User: How does a binder grip a mostly helical surface where nonpolar side chains lie among glutamates, whose charges are costly to bury? My target is the putative RNase MJ0125 from Methanocaldococcus jannaschii, and my binder is a nanobody.

Target: MPKRDIKAFLYDILSYMDDIINFTKDMDYEEFINNKAIKYAVIRCLEVIGEAVKKIPKDIREKYPHIPFKELAGMRDKLIHQYFGVDYLTVWETAKYEIPEIKKEFEKIIKDLEEK

Starting nanobody: DVQLVESGGGLVQPGGSLRLSCAASGFTNNFGAMGWFRQAPGKEREFIGAIRLRSGRTYYADSEQGRFTISRDNSKNTLYLQMNSLRPEDTAVYYCAKGLLAINNPDDPNDYIYWGQGTLVTVSS

Folding the sequences together gives this model.
Amino acid sequence: MPKRDIKAFLYDILSYMDDIINFTKDMDYEEFINNKAIKYAVIRCLEVIGEAVKKIPKDIREKYPHIPFKELAGMRDKLIHQYFGVDYLTVWETAKYEIPEIKKEFEKIIKDLEEK
Amino acid sequence: DVQLVESGGGLVQPGGSLRLSCAASGFTNNFGAMGWFRQAPGKEREFIGAIRLRSGRTYYADSEQGRFTISRDNSKNTLYLQMNSLRPEDTAVYYCAKGLLAINNPDDPNDYIYWGQGTLVTVSS
């Protein structure tokens, strides 16, 4: 996969992570659980991130073992299939606290690709 | 390569205690969850409990109320299962596993993507 195509997937991933960060900004868990629109939007962003991560080549993914690529890649099928029984506290913890840290790691991949 | 290696299994008398360890390598992040499962001969794999790595929040199967405790050493990439008041029916192979980030069902083995090879615990007089 050309570097230009890889960067496009990475920028798409970052864009959805930014959406999650913005959707949960200035919000606590009680506000999240009571806002159906934000819950659906966050879940959708997580699903799309999971699909987009599958497009990142294995040789790139292997260079960053601290990034949870496989854990991210599997989210879509689990979130959609089990929508009725969704553990919103777990979704909240992922969205509010884990995604911002993971975003920083994805930004490093782009930086490494540009410095070559 | 992500690797999970369980240890600490063995023979223990009824009423005894045992601590299992799960050493993880090939990832250096604290995202998502890790869990413990067990499988007795002729039975399906059974959920014991799970822990969210960043928050430390735990989930336990209803059947294991109060006897088992999951913990993680934040400075090591190691998950523990403390088992107390052991009974012959606790005899099984015990597995640790690493799951998806936003899992809906911590007790669903299909929500876990990395598995250890297992460690045998035998509870016998």
């Amino acid at each position: 996969m050309p570097k230009r195509d890889i960067k496009a997937f990475l920028y798409d991933i970052l864009s959805y992570m930014d959406d999650i960060i913005n959707f949960t900004k200035d919000m606590d868990y009680e506000e999240f659980i009571n806002n159906k629109a934000i819950k659906y939007a966050v879940i959708r962003c997580l699903e799309v991130i999971g699909e987009a991560v599958k497009k990142i080549p294995k040789d790139i993914r292997e260079k960053y073992p601290h990034i949870p690529f496989k854990e991210l890649a599997g989210m879509r099928d689990k979130l959609i299939h089990q929508y009725f029984g969704v553990d919103y506290l777990t979704v909240w913890e992922t969205a509010k606290y884990e995604i911002p840290e993971i975003k920083k790691e994805f930004e490093k991949i782009i930086k490494d690709l540009e410095e070559k | 390569d992500v690797q999970l290696v369980e240890s600490g299994g063995g023979l223990v008398q009824p009423g005894g205690s045992l601590r299992l360890s799960c050493a993880a390598s090939g990832f250096t992040n604290n995202f998502g969850a890790m869990g413990w499962f067990r499988q007795a001969p002729g039975k399906e794999r059974e959920f014991i409990g799970a822990i969210r790595l960043r928050s430390g929040r735990t989930y336990y199967a209803d059947s294991e109320q109060g006897r088992f405790t999951i913990s993680r050493d934040n400075s090591k990439n190691t998950l523990y299962l403390q088992m107390n008041s052991l009974r012959p029916e606790d005899t099984a192979v015990y597995y640790c596993a690493k799951g998806l980030l936003a899992i809906n069902n911590p007790d669903d083995p299909n929500d876990y993507i990395y598995w250890g090879q297992g460690t045998l615990v035998t509870v016998s007089s």

Model: It has to balance packing against the needs of those charges. All structures and outcomes here are computed, and none has been tested experimentally. Numbering is sequential along each chain, without an antibody scheme. Each candidate makes its swaps in the running best, initially the starting nanobody.

User: With Arg52→Asn/Ala102→Asn/Asn110→Asp/Ile113→Asn, is binding tightened or loosened?

Model: Greatly loosened, by prediction. Asn cannot keep the salt bridges that Arg52, in CDR2, makes with target Glu93 and Glu98, and CDR3 gives up Ile113, which rests against target Lys70 and Glu71. No reliable pose emerges, and no single swap can be blamed.

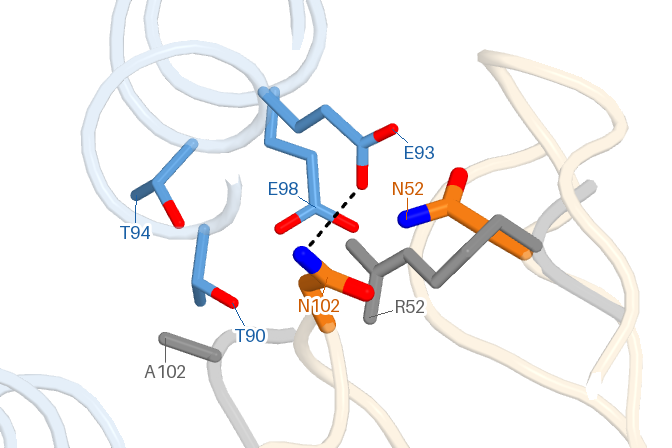
Ala102→Asn and Arg52→Asn near target Glu93, Thr94 and Glu98, with the old binder overlaid on the new pose, old side chains gray, new ones orange and target residues blue. Dashes in these pictures mark polar contacts in a single prediction; the text goes by what most predictions agree on, which may be fewer bonds.

User: Is the Arg57→Tyr/Ile103→Tyr variant a poorer binder than the running best?

Model: Yes, a far poorer one in the prediction. Arg57, in CDR2, pairs with target Glu93, while Ile103, in CDR3, only grazes the surface. The tyrosines remove a charge and add bulky rings, but their placement is too uncertain to interpret.

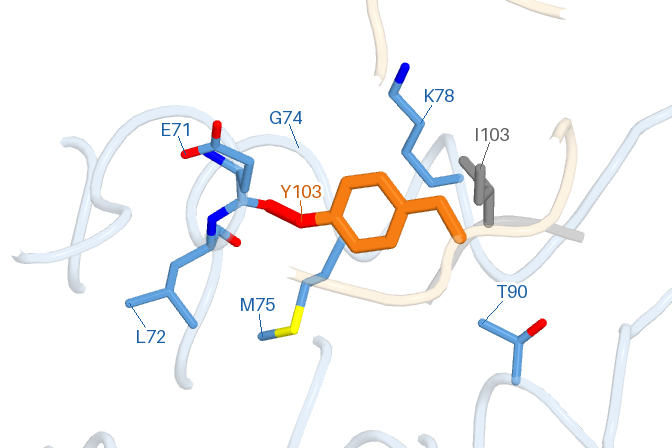
Ile103→Tyr near target Glu71, Met75 and Lys78.

User: True or false: Thr28→Asn/Asn110→Gln would cost some binding.

Model: False; predicted binding is retained. CDR1 position 28 skims target Pro65 and His66 either way. Gln110 loses Asn110's backbone hydrogen bond to target Lys78, apparently a dispensable one. The starting nanobody stays.

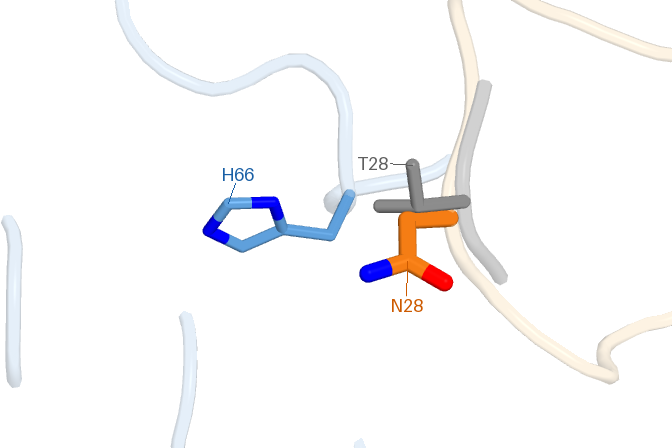
Thr28→Asn beside target His66.

User: Will the target be bound less tightly after Ile103→Leu?

Model: No, about equally tightly, as modeled. Leu reaches target Leu79, Val86 and Val91, where Ile makes little contact. However, binder Leu100 and Asn104 lose contacts with target Lys78, perhaps offsetting that gain. The swap is not kept.

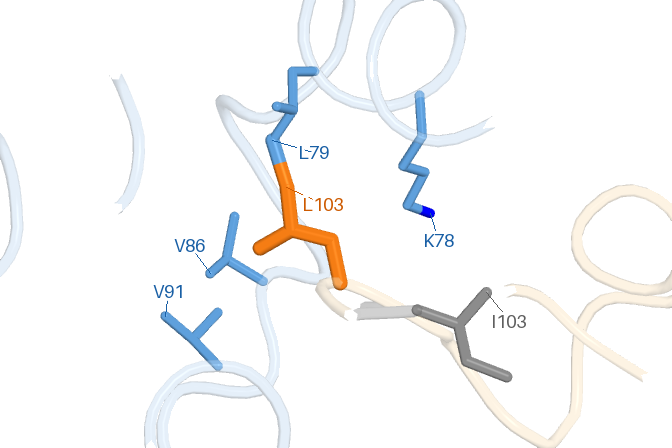
Ile103→Leu among target Lys78, Leu79, Val86 and Val91.

User: Does Arg52→Phe/Arg54→Lys tighten or loosen binding?

Model: It tightens it, by the look of the prediction. Phe52 still lies against target Thr90 but gives up Arg's salt bridges, while Lys54 preserves the bridge to target Glu101. The binder's backbone gains hydrogen bonds, from Leu101 to target Glu71 and from Ala102 to target Thr94. A nonpolar ring may be cheaper to bury than Arg, although neither swap is isolated here. Both carry forward.

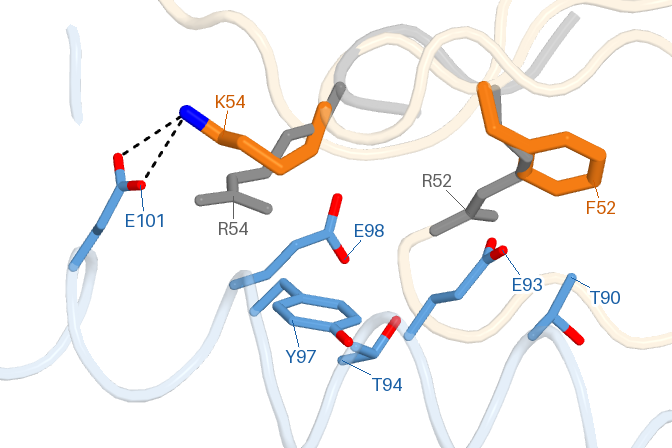
Arg52→Phe/Arg54→Lys facing target Thr90, Glu93, Glu98 and Glu101.

User: Is Gly26→Ile/Phe31→Arg/Ile103→Gln/Asn110→Trp a poorer binder than the running best?

Model: Yes, it is predicted to be poorer. In CDR1, Arg31 forms salt bridges with target Glu101 and Glu105 but abandons Phe's contact with target Pro68. The pose shifts, Gln103 adds hydrogen bonds, and neither Ile26 nor Trp110 engages steadily. The added polar contacts seemingly fail to cover the losses.

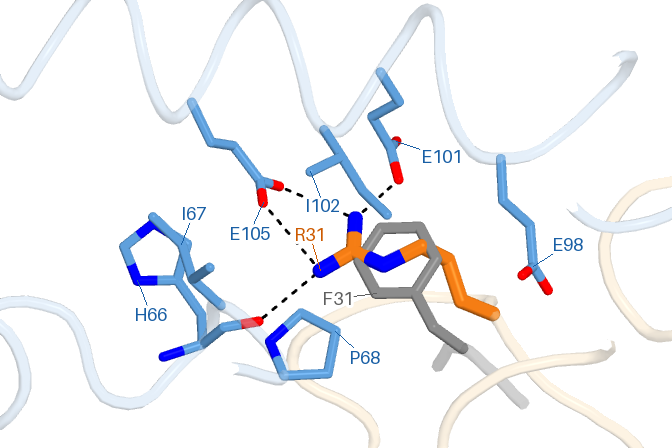
Phe31→Arg near target His66, Pro68, Glu101 and Glu105.

User: True or false: Tyr114→Gln would sacrifice some binding.

Model: False; binding is expected to hold. Tyr114, at the end of CDR3, leans on target Lys70, whereas Gln finds no lasting partner. That contact appears to matter little, and the running best is unchanged.

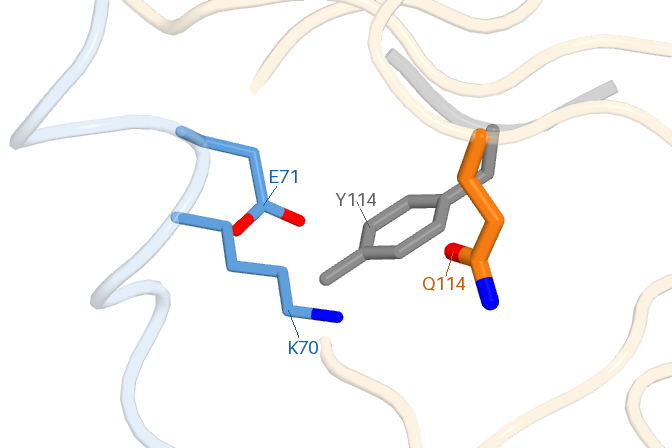
Tyr114→Gln beside target Lys70 and Glu71.

User: Will the target be held less tightly after Phe52→Arg/Arg57→Ser?

Model: Yes, less tightly, the prediction says. Arg52 recovers its salt bridges to target Glu93 and Glu98, but binder Lys54 loses its own to target Glu101. The short Ser57 no longer reaches target Leu89 and offers target Glu93 only a hydrogen bond. Either swap could be responsible.

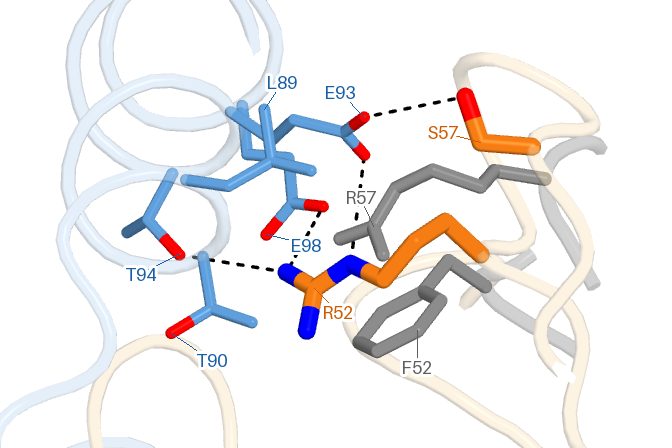
Phe52→Arg/Arg57→Ser facing target Leu89, Glu93 and Glu98.

User: With Leu101→Phe, is binding tightened or loosened?

Model: Seemingly neither, as computed. Leu101, in CDR3, already nestles against target Pro68, Leu72 and Thr94. Phe also reaches target Met75 and Ile102, but the pose moves and other contacts go, suggesting an even trade. Leu stays.

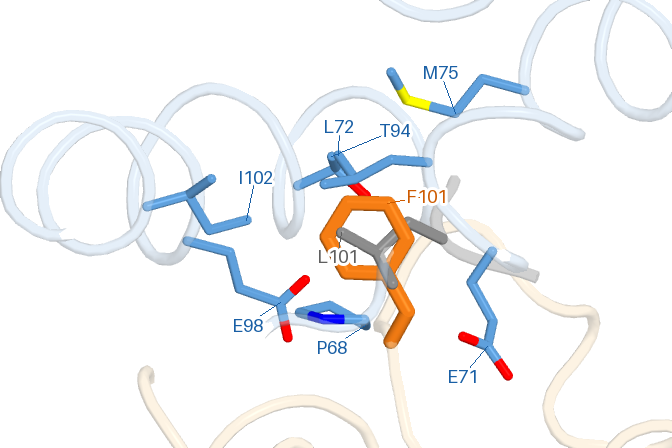
Leu101→Phe among target Pro68, Leu72, Met75 and Ile102.

User: Does Phe31→Tyr/Arg57→Ser/Asn104→Asp/Asn105→Arg make a poorer binder than the running best?

Model: Yes, a much poorer one, by prediction. Tyr31 keeps Phe's partners and Arg105 gains packing, but Ser57 loses target Leu89 and the bridge to target Glu93. Asp104, lacking Asn's side-chain donor, drops hydrogen bonds to the backbone of target Gly85 and Asp87. Binder Lys54 and Asp111 lose salt bridges too, so the damage may be spread out.

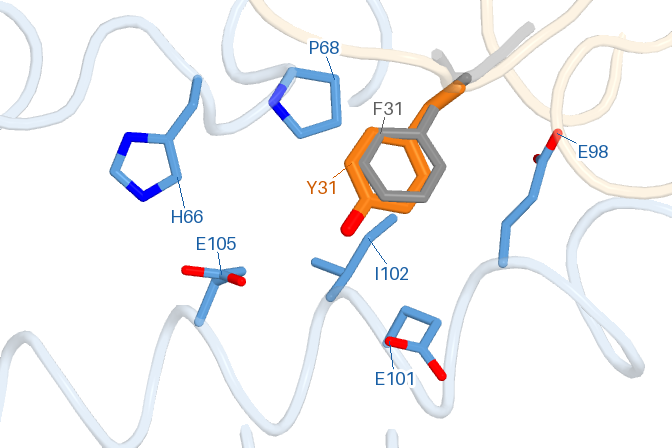
Phe31→Tyr near target Pro68, Glu98, Glu101 and Ile102.

User: True or false: Arg57→Tyr alone would cost some binding.

Model: False; it gains predicted binding. Tyr keeps the contact with target Leu89 while surrendering the bridge to target Glu93. The pose shifts, bringing binder Phe52 onto that same leucine, so better cover of this nonpolar spot may explain the gain. Tyr57 joins the running best.

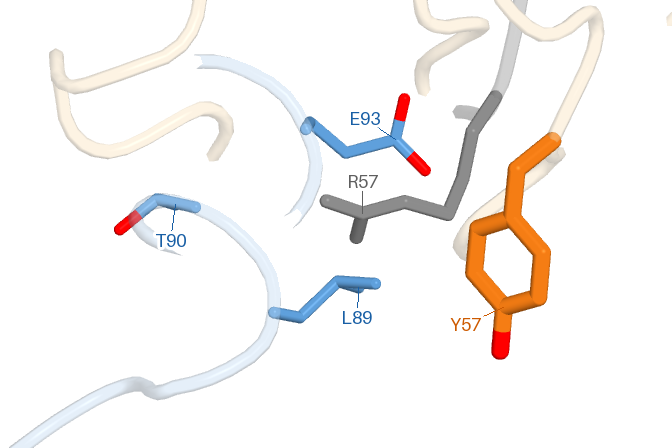
Arg57→Tyr beside target Leu89, Thr90 and Glu93.

User: Will the target be bound less tightly after Phe31→Leu/Tyr57→Arg/Ile103→Leu/Pro106→Leu?

Model: No, more tightly, as modeled. Leu103 keeps Ile's contacts with target Met75, Val91 and Thr94 and adds target Leu79 and Thr90. Leu106 settles on that Thr90, which Pro only brushes. Arg57 bridges to target Glu93 again while touching target Tyr29 and Leu89, and Leu31 keeps Phe's partners. Fuller CDR3 packing plausibly helps, though Ile103→Leu alone is neutral in the starting nanobody. All four swaps carry forward.

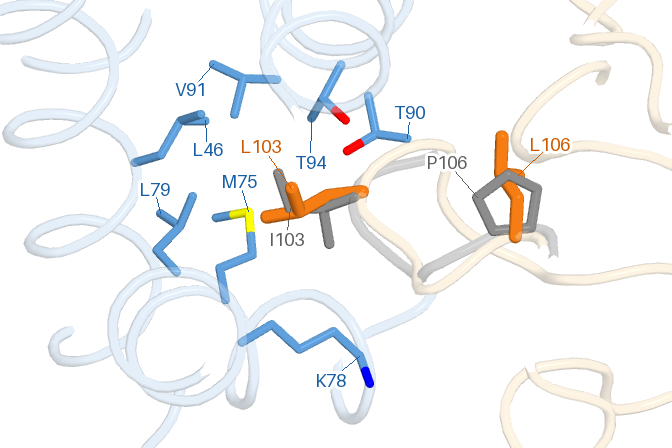
Ile103→Leu and Pro106→Leu against target Met75, Leu79, Thr90 and Val91.

User: With Leu31→Phe, is binding tightened or loosened?

Model: Apparently neither, in the prediction. Both side chains fit against target Pro68, Glu98, Glu101 and Ile102, suggesting that the previous gain comes from among the other three swaps. Leu31 remains.

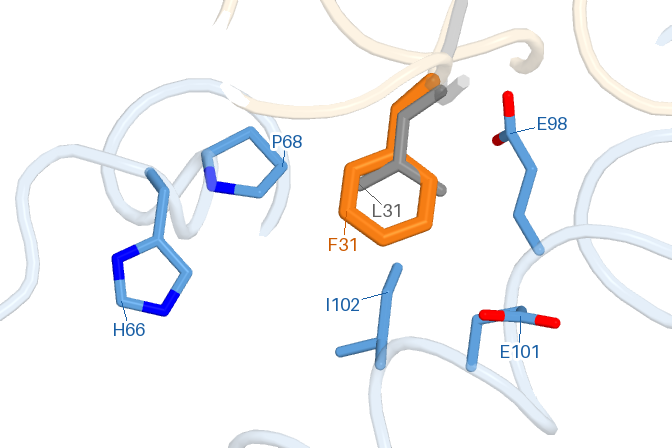
Leu31→Phe near target Pro68, Glu98, Glu101 and Ile102.

User: Is the Phe52→His variant a poorer binder than the running best?

Model: Yes, it is predicted to be far poorer. His still touches target Thr90 and Glu93 but loses target Leu89, and binder Ala102 and Leu103 stop packing against target Thr94. Since this swap comes alone, it points to a preference for the larger, less polar ring, which may also help seat CDR3.

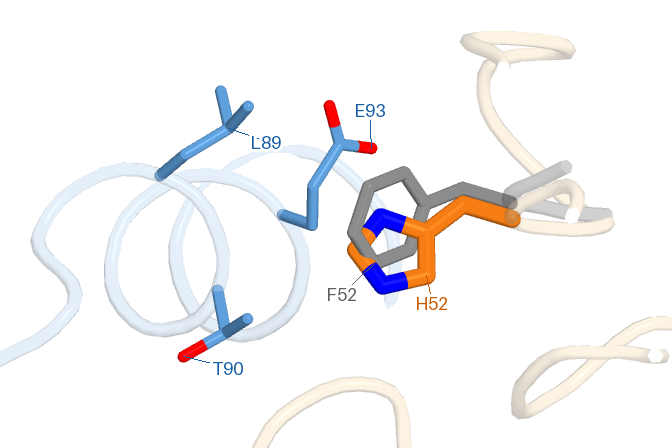
Phe52→His facing target Leu89, Thr90 and Glu93.

User: True or false: Leu31→Trp/Phe52→His/Lys54→Met/Leu101→Val would cost some binding.

Model: True; much of the predicted binding is lost. Met cannot keep Lys54's bridge to target Glu101, Val has less reach than Leu, and Trp adds bulk. Without a dependable pose, the new contacts are unknown, though His52 is already costly alone.

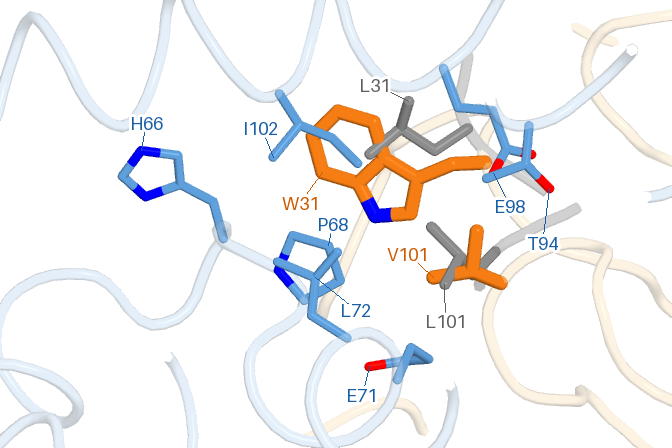
Leu101→Val and Leu31→Trp near target Pro68, Leu72, Thr94 and Ile102.

User: Will the target be held less tightly after Phe52→Arg/Leu103→Ile/Asn104→Ser/Ile113→Leu?

Model: Yes, far less tightly, as computed. Arg52 hydrogen-bonds to target Thr90 but leaves target Leu89. Ile103 loses nearly all of Leu's packing, along with the backbone hydrogen bond to target Thr94. Ser104 gains a bond to the backbone of target Lys78, and position 113 hardly engages either way. The losses at 52 and 103 seem the likeliest causes.

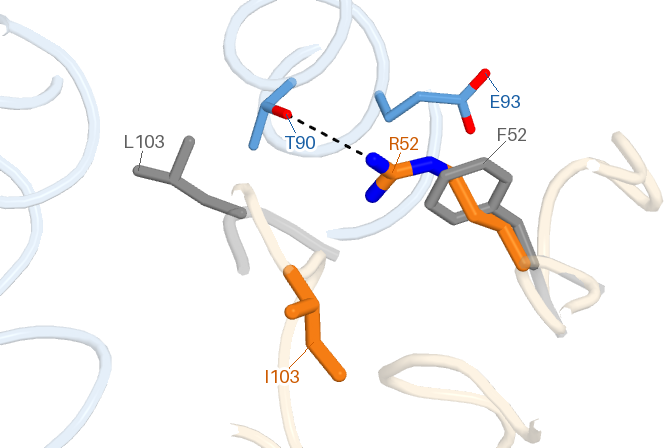
Leu103→Ile and Phe52→Arg near target Thr90 and Glu93, with the old binder overlaid on the new pose.

User: Does Leu100→Met/Leu103→Tyr tighten or loosen binding?

Model: It loosens it, judging by the prediction. Met100 rests on target Glu71 as Leu does. Tyr103 keeps most of Leu's partners and hydrogen-bonds to target Gln82, but both it and binder Ala102 lose packing against target Thr94. The larger ring may fit less snugly, though Met100 could contribute.

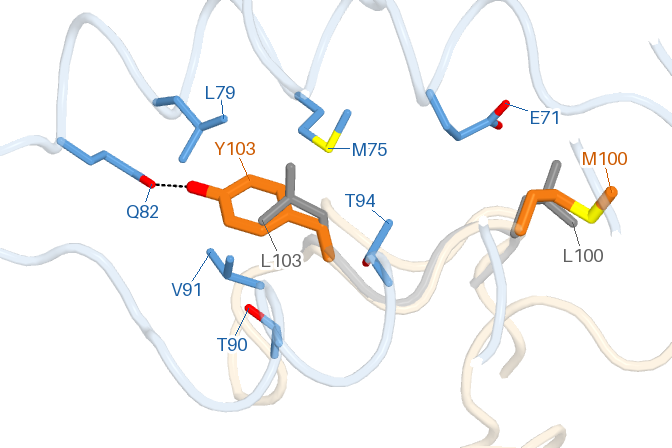
Leu100→Met/Leu103→Tyr among target Glu71, Met75, Gln82 and Thr94.

User: Which candidate is best overall?

Model: The one carrying Phe31→Leu/Arg52→Phe/Arg54→Lys/Ile103→Leu/Pro106→Leu, with position 57 back at Arg. It is predicted to bind far better than the start.

Its sequence: DVQLVESGGGLVQPGGSLRLSCAASGFTNNLGAMGWFRQAPGKEREFIGAIFLKSGRTYYADSEQGRFTISRDNSKNTLYLQMNSLRPEDTAVYYCAKGLLALNNLDDPNDYIYWGQGTLVTVSS

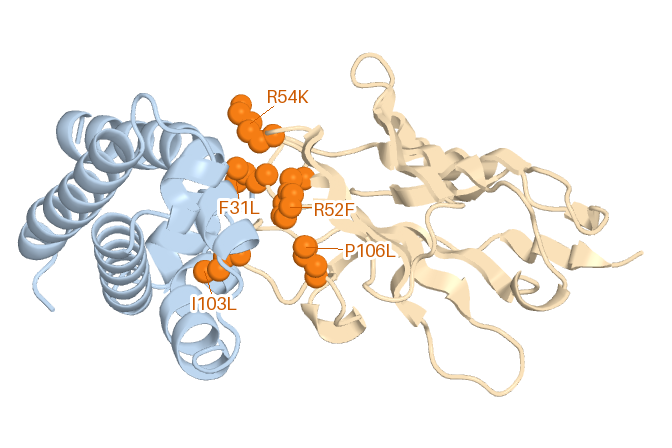
The final complex, with the target pale blue, the binder pale orange and side chains that differ from the start as orange spheres.

User: What does this target want from a binder?

Model: The predictions favor nonpolar packing flanked by charged partners. The clearest preference is Phe at binder position 52, against target Leu89 and Thr90. In CDR3, Leu101 and Leu103 cover target Leu72, Met75, Leu79 and Val91, with Leu106 on target Thr90, although the leucines at 103 and 106 show a gain only within a group of swaps. Binder positions 31 and 101 accept either Leu or Phe.

Around that core, binder Lys54, Arg57 and Asp111 pair with target Glu101, Glu93 and Lys78, respectively. Position 57 also takes Tyr, so reaching target Leu89 may matter more than charge.

The predictions argue against His at binder position 52 and, less conclusively because the swaps come in groups, against Arg or Asn there, Ser57 and Tyr103. They give little support to trading nonpolar fit for extra salt bridges.